# Minibinder design against a GspE N-terminal domain-containing protein

The target is a type II secretion system protein GspE N-terminal domain-containing protein from unclassified Elusimicrobiota, possibly a single domain of it.

Target sequence: MTGEEKQLTDILIKAGKLDAGQVEQARLYTLQNSCRIAQALIRLSYVTDEDVAVAVSKIHKVPYASLKNNLLDPELGQGLEKLVDFEFARDNLIVPLFVEERQFQVAMVHPTNYLVREAVRVRSGCAVEALVGTEAEIVLTIAKLYQGGQTF

Starting binder sequence: SAEELIEELRAAINETHDPEKAAAVFKALQGTREAKRALRKFLRENPPSGDEKVDEVYTYILIPQ

Co-folded model of the target and the binder:
């Protein structure tokens, strides 16, 4: 496991969501299934995707954006769908939320994917401010934002 | 004003550790575009610190049940 993955499991243990035996089972799962520890924890049902997203929020100091907390809510009428097209949003699991004064807020399943952040910065001309959300909610939000011109 | 609500949120999280007050102010900050912008800026600049009482308030407001 990487140092970041150790931080993730430690936060989840401290939150009462996970124990050390479950971490060991998930680690063995990653070796057998060629996946990362966060994927293993979710697939084994030891934690939820929300539990992981909240932990990622704490590690990387980015806000957790969800439908329920209303931060996963694209500002309509700003042309967000033209700054990030549907295919790029779908393929990289990101959704644009808000742009003002060359600051571009983007919700990401993987907020540390700096290649994606750089691509968005170059295409938009804006500094990227990442938030983290779950894949399930980001996929739903992509669908809502791009409904007028999208294909599923 | 958005500035006054941000100060109330900050105090509820960091000084009084009052999750119900923080949640009410958090919801009020979502009422206008200007207030939402201020809220997003606040959250970026003031992430959960690792203090247990502070982090419990952040969990309460970000993961409502």
């Amino acid at each position: 496991m990487t140092g970041e993955e150790k931080q993730l499991t430690d936060i989840l243990i401290k939150a009462g969501k996970l124990d050390a035996g479950q971490v060991e089972q998930a680690r063995l799962y990653t070796l057998q299934n060629s996946c990362r520890i966060a994927q293993a924890l979710i697939r084994l049902s030891y934690v939820t995707d929300e539990d992981v997203a909240v932990a990622v929020s704490k590690i990387h100091k980015v806000p957790y954006a969800s439908l329920k907390n209303n931060l996963l809510d694209p500002e309509l009428g700003q042309g967000l769908e033209k700054l990030v097209d549907f295919e790029f949003a779908r393929d990289n699991l990101i959704v644009p939320l808000f742009v003002e004064e060359r600051q571009f807020q983007v919700a990401m399943v993987h907020p540390t994917n700096y290649l994606v952040r750089e691509a968005v910065r170059v295409r938009s001309g804006c500094a990227v401010e990442a938030l983290v959300g779950t894949e399930a909610e980001i996929v739903l939000t992509i669908a809502k934002l791009y409904q007028g011109g999208q294909t599923f | 004003s958005a500035e006054e609500l941000i100060e109330e949120l900050r105090a509820a999280i960091n000084e009084t550790h009052d999750p119900e007050k923080a949640a009410a102010v958090f919801k009020a900050l979502q009422g206008t575009r200007e207030a939402k912008r201020a809220l997003r800026k606040f959250l970026r600049e003031n992430p959960p610190s690792g203090d247990e009482k502070v982090d419990e308030v952040y969990t309460y407001i970000l993961i409502p049940q």

All structures and binding effects described here are computed predictions, not measurements.

## 1. Q30→N

In silico, the binder mutation Q30→N should not alter affinity for the target. Q30, in helix 2, hydrogen-bonds to the target's N70 and the backbone of N69. The shorter asparagine loses both bonds but still rests against N70, suggesting that the bonds contribute little. The starting design remains the reference, meaning the best design so far, on which each new mutation is made.

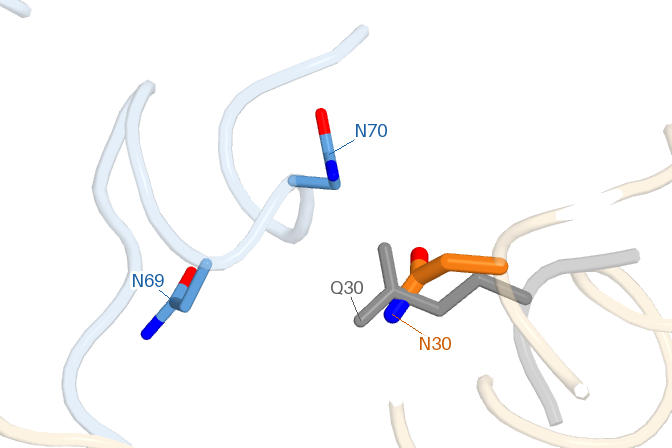
Q30→N beside target N69 and N70, with the old side chain in gray, the new one in orange and target residues in blue. In every panel, a dashed line is a polar contact in that particular model; the description keeps to bonds found in a majority of the models.

## 2. L43→V

The L43→V form of the binder is predicted to grip the target about as tightly as the reference. In helix 3, valine keeps leucine's contact with target L71 and adds P63. Elsewhere, binder P48 gains packing while F26 and R33 lose some, so the changes may cancel out. L43 stays.

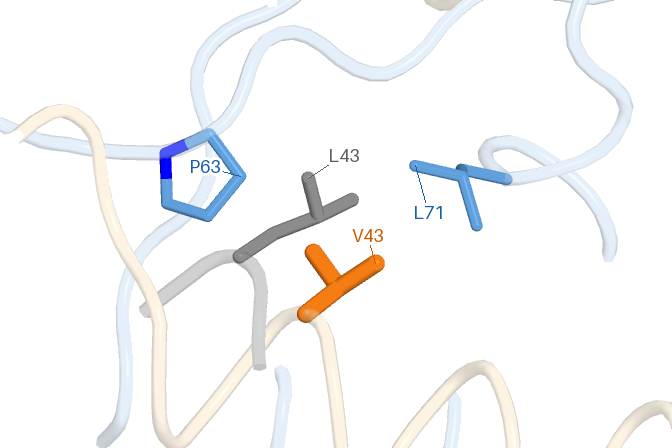
L43→V with target P63 and L71.

## 3. L62→Y

With L62→Y in place, the modelled binder engages the target better than the reference does. Leucine at this helix 4 position offers only a backbone hydrogen bond to target N69. Tyrosine keeps it and packs against target P63 and Y64, probably because proline and aromatic rings make good partners for its broad face. The neighboring binder I63 shifts from target Y64 to E50. This design becomes the reference.

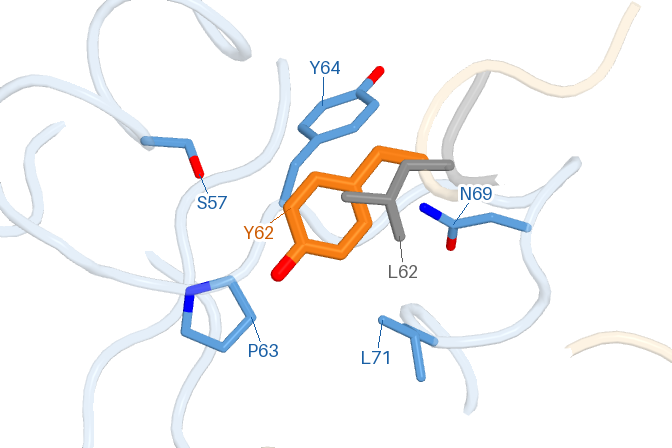
L62→Y among target S57, P63, Y64, N69 and L71.

## 4. T59→V

If the binder acquires T59→V, the complex is expected to be about as stable as before. T59, in helix 4, hydrogen-bonds to target K58. Valine has a similar shape but no hydroxyl, and only grazes target V54 and K58. The lost bond appears dispensable, or is offset by one regained between binder Q30 and target N70. T59 is retained.

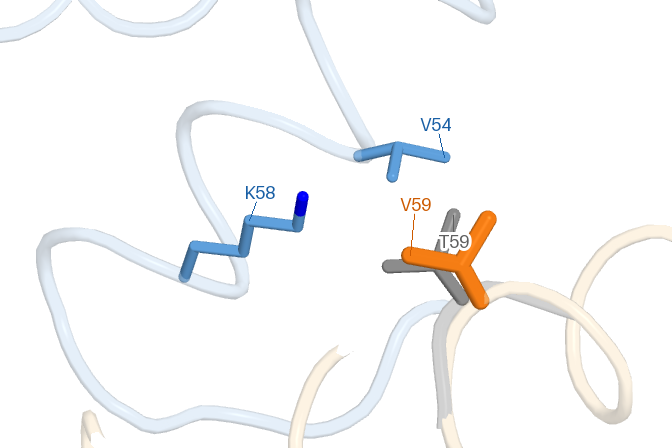
T59→V near target V54 and K58.

## 5. F26→L

With F26→L, the predicted complex seems more loosely bound. The phenylalanine ring extends from helix 2 to lie against target N69 and L71, whereas leucine makes no lasting contact. Binder K36 also loses its hydrogen bond to the backbone of target N70. Being hydrophobic is apparently not enough without the ring's reach, and F26 stays.

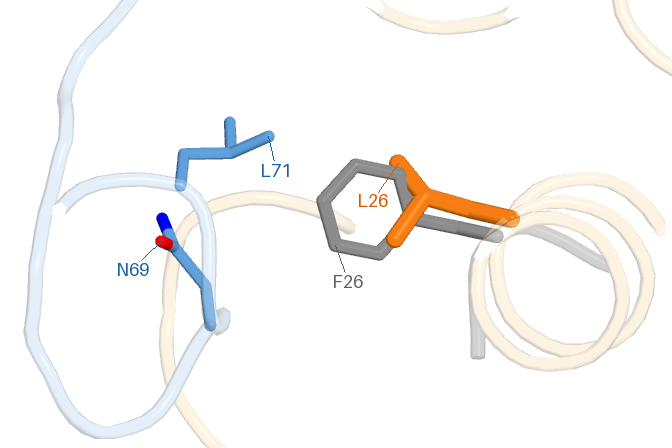
F26→L opposite target N69 and L71.

## 6. Q30→H

For Q30→H, computed affinity shows no real departure from the reference. Histidine sits against target N70 but gives up glutamine's hydrogen bond to the N69 backbone. As with asparagine, keeping that packing seems sufficient. The reference is unchanged.

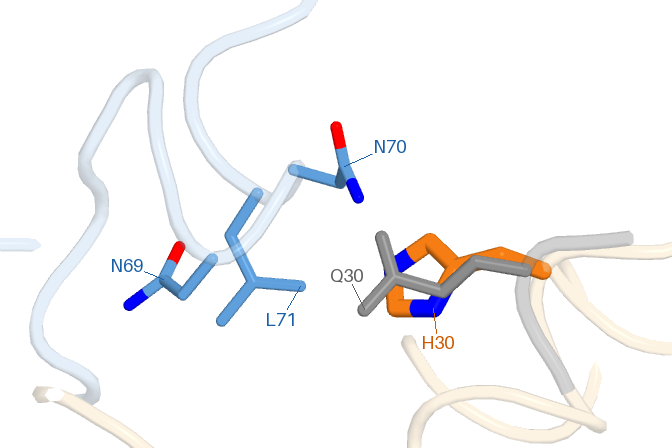
Q30→H with target N69, N70 and L71.

## 7. G50→Y

In silico, G50→Y should leave affinity about where it is. This glycine, in the loop before helix 4, only brushes target K61. Tyrosine packs against the lysine, but the added contact brings no clear benefit, and the mutation is not carried forward.

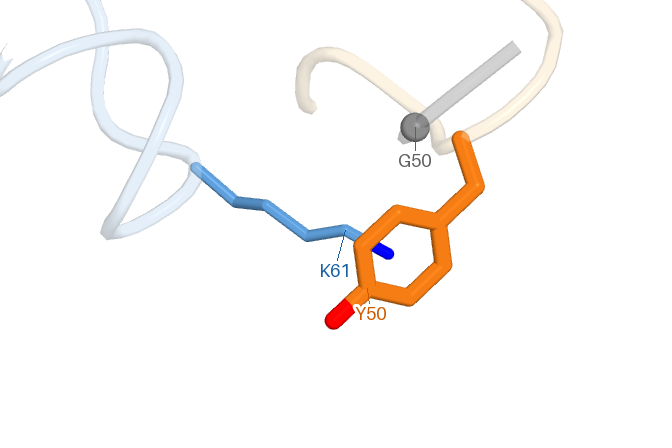
G50→Y next to target K61.

## 8. I61→R

The I61→R form of the binder is predicted to grip the target far less tightly. I61, in helix 4, makes only glancing contact with target N69, and with arginine the binder can no longer be placed reliably on the target. So slight a contact does not explain the drop. A long, charged side chain may disturb the binder's own packing. I61 stays.

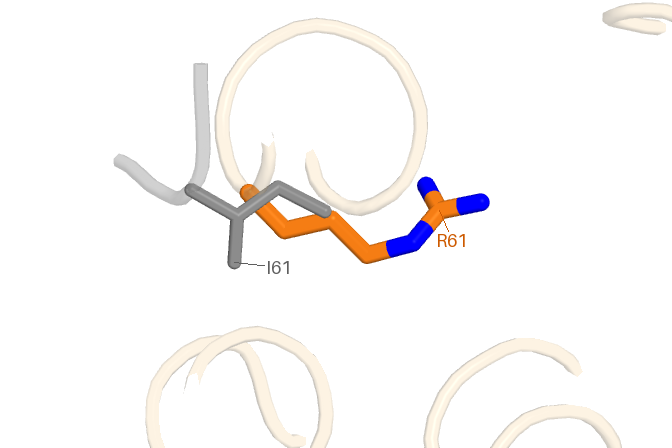
I61→R, with no target residue close enough to be drawn.

## 9. K36→R

With K36→R in place, the target is expected to be engaged about as well as by the reference. From helix 3, both side chains form a salt bridge with target D73 and a hydrogen bond to the N70 backbone. Either positively charged group appears to serve, and K36 is kept.

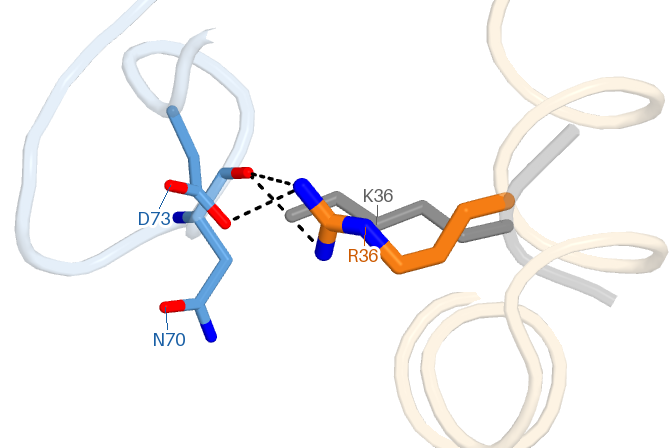
K36→R facing target N70 and D73.

## 10. P48→Y

If the binder acquires P48→Y, the complex is predicted to be much more stable. In the loop after helix 3, proline hardly reaches target K61. Tyrosine lies against S57 and K58 on a target helix, and its backbone hydrogen-bonds to K61. The gain plausibly comes from covering more of that helix and from releasing proline's constraint on the backbone. This design becomes the reference.

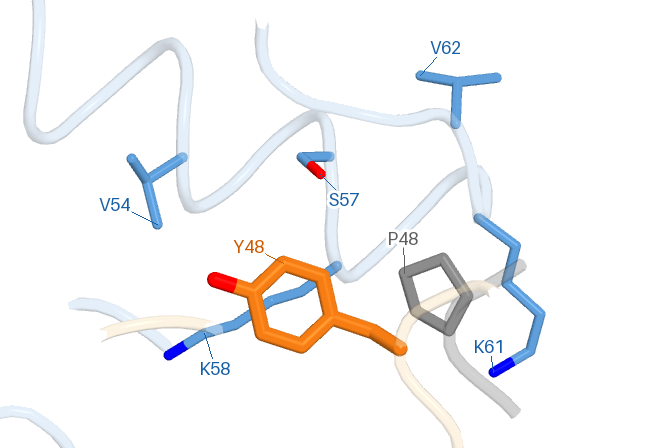
P48→Y among target V54, S57, K58, K61 and V62.

## 11. Y62→K

With Y62→K, the modelled complex seems far more loosely bound. Lysine keeps the backbone bond to target N69 and the contact with Y64, but loses the packing that tyrosine now makes with P63 and L71. Binder R40 and Y48 also lose hydrogen bonds, to target L71 and K61 respectively. A flexible, charged chain seems a poor fit for this largely nonpolar patch, and Y62 stays.

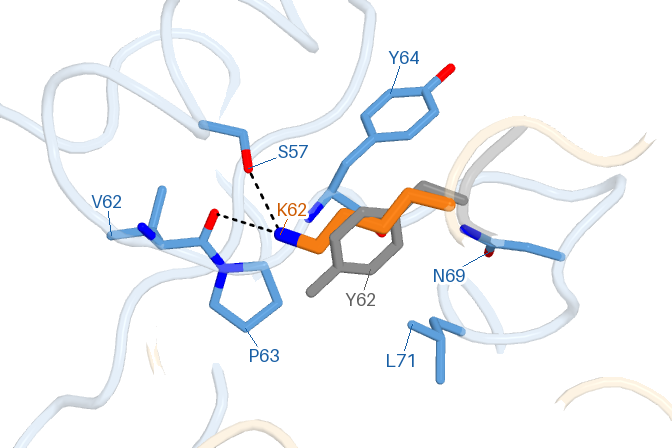
Y62→K with target S57, V62, P63, Y64, N69 and L71.

## 12. Y62→L

For Y62→L, computed affinity shows a steep decline from the reference. Restoring the original leucine leaves only the backbone bond to target N69, with no packing on P63, Y64 or L71. Binder L43 loses contact with target P63 as well. The tyrosine evidently still matters with Y48 present, and it is retained.

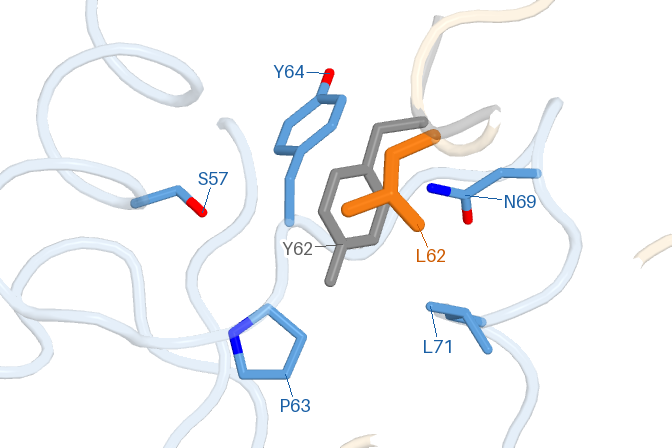
Y62→L beside target S57, P63, Y64, N69 and L71.

## 13. Y62→F

In silico, Y62→F should sharply lower affinity. Phenylalanine preserves the packing on target P63, Y64 and L71 and the backbone bond to N69, so its own contacts do not explain the result. Elsewhere, binder R40 loses its bond to target L71, and L43 and P47 lose packing, while R44 and Y48 gain some. The hydroxyl may help seat the binder, although no hydrogen bond from it is seen. Y62 stays.

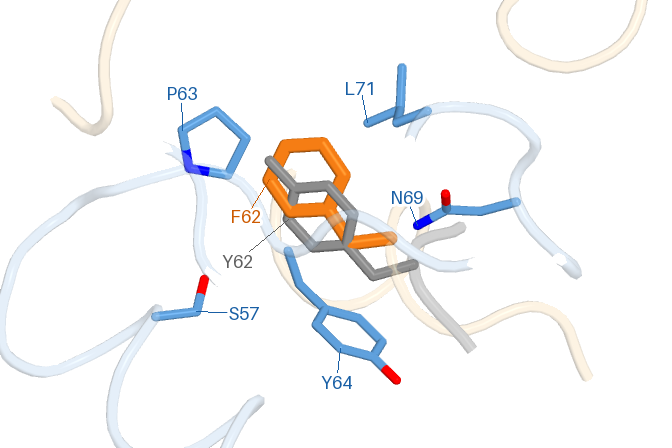
Y62→F against target S57, P63, Y64, N69 and L71.

## 14. G50→A

The G50→A form of the binder is predicted to hold the target much less tightly. Glycine's faint contact with target K61 disappears, and binder R40 trades its bond to the L71 backbone for one to Q105. These changes hardly account for the loss. Tyrosine was tolerated here before Y48 arrived, so any need for glycine's flexibility may be specific to the altered loop. G50 is kept.

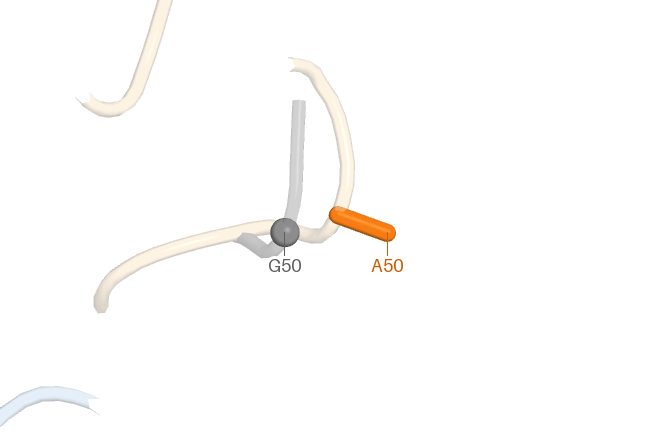
G50→A, with no target residue near enough to be drawn.

## 15. Y48→L

With Y48→L in place, the modelled binder engages the target far worse than the reference does. Leucine touches target K61 but loses the backbone bond to it, along with the packing on S57 and K58. Leucine also lacks proline's constraint, so the earlier gain probably depends on tyrosine's side chain and not just on removing proline. Y48 stays.

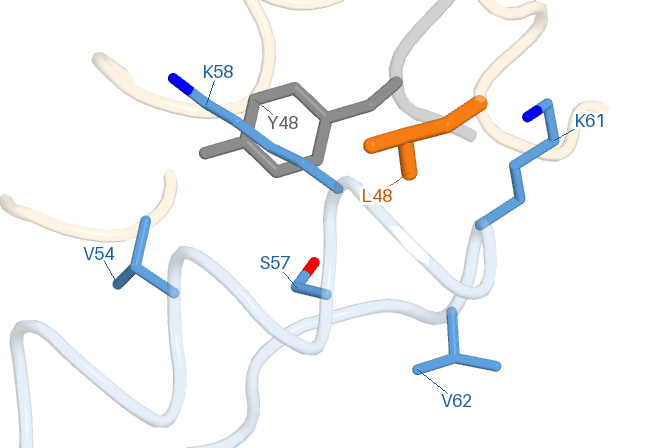
Y48→L with target V54, S57, K58, K61 and V62.

## 16. I63→Y

If the binder acquires I63→Y, the complex is expected to be much less stable. In the C-terminal loop, tyrosine keeps isoleucine's packing on target E50 and V54 and adds a hydrogen bond to D51. However, binder Y48 loses its bond to target K61, R44 its salt bridge with E129, and L43 its contact with P63. The larger residue may nudge the binder out of position, and I63 is retained.

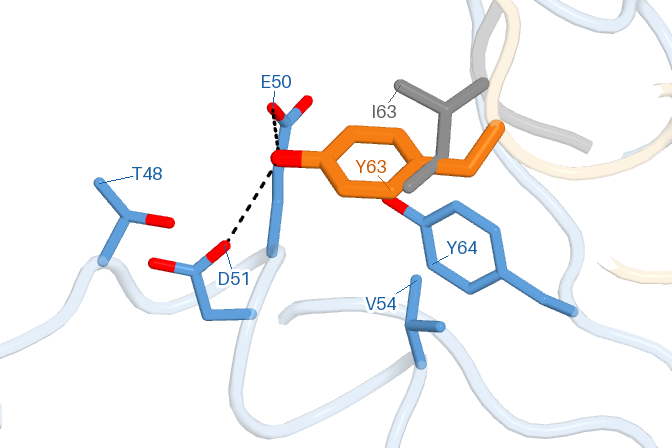
I63→Y near target T48, E50, D51, V54 and Y64.

## 17. R40→Y

With R40→Y, the predicted complex seems more tightly bound. Arginine, in helix 3, lies against target F98 and hydrogen-bonds to L71, D73 and Q105. Tyrosine keeps only the bond to the L71 backbone but packs against L71, L97, F98 and L131. This hydrophobic cluster probably suits an uncharged side chain better, enough to outweigh the loss of binder R44's salt bridge with target E129. This design becomes the reference.

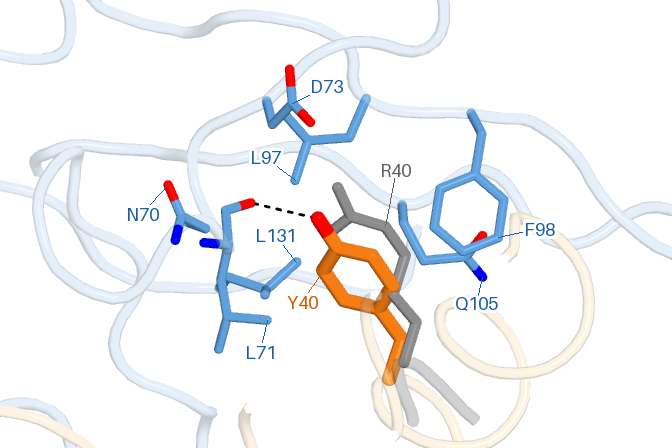
R40→Y among target N70, L71, D73, L97, F98, Q105 and L131.

## 18. Y40→M

For Y40→M, computed affinity stays level with the reference. Methionine packs against target L71, F98 and L131, without the L97 contact or the hydrogen bond, and binder K36 picks up contact with L71. Nonpolar packing therefore seems to matter more here than a ring or hydroxyl. Y40 is kept.

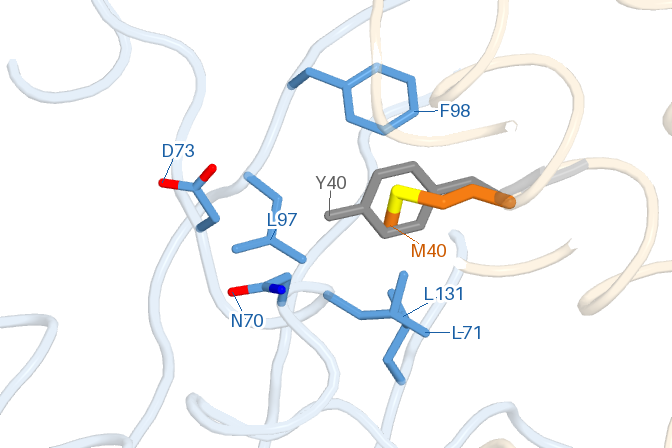
Y40→M with target N70, L71, D73, L97, F98 and L131.

## Final design

The best design overall carries R40→Y/P48→Y/L62→Y. It is predicted to bind far better than the starting design, with a confidently modelled interface.

Final binder sequence: SAEELIEELRAAINETHDPEKAAAVFKALQGTREAKRALYKFLRENPYSGDEKVDEVYTYIYIPQ

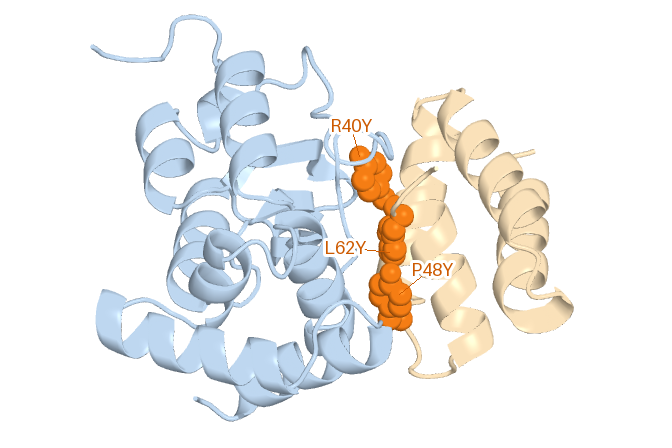
The whole final complex, with the target in pale blue, the binder in pale orange and the side chains that differ from the start as orange spheres.

## What the target wants from a binder

The predictions favor large side chains at binder positions 26, 40, 48 and 62. Position 62 prefers tyrosine against target P63, Y64 and L71, and even phenylalanine falls well short. Position 48 prefers tyrosine along target V54, S57 and K58, with a backbone bond to K61. Position 40 suits tyrosine or methionine in the hydrophobic cluster around target L71, F98 and L131, and position 26 favors phenylalanine over leucine against target N69 and L71.

Positive residues on binder helix 3 complement the target's acidic D73, E75 and E100. Lysine and arginine do equally well at position 36, while R33 and R37 are untested. Binder positions 30, 43 and 59 tolerate the modest substitutions tried.

The predictions argue against arginine at binder position 61, tyrosine at 63 and, with Y48 present, alanine at 50. Residues that hardly touch the target are not necessarily free to change, and a new hydrogen bond is unlikely to help if it comes at the cost of contacts elsewhere.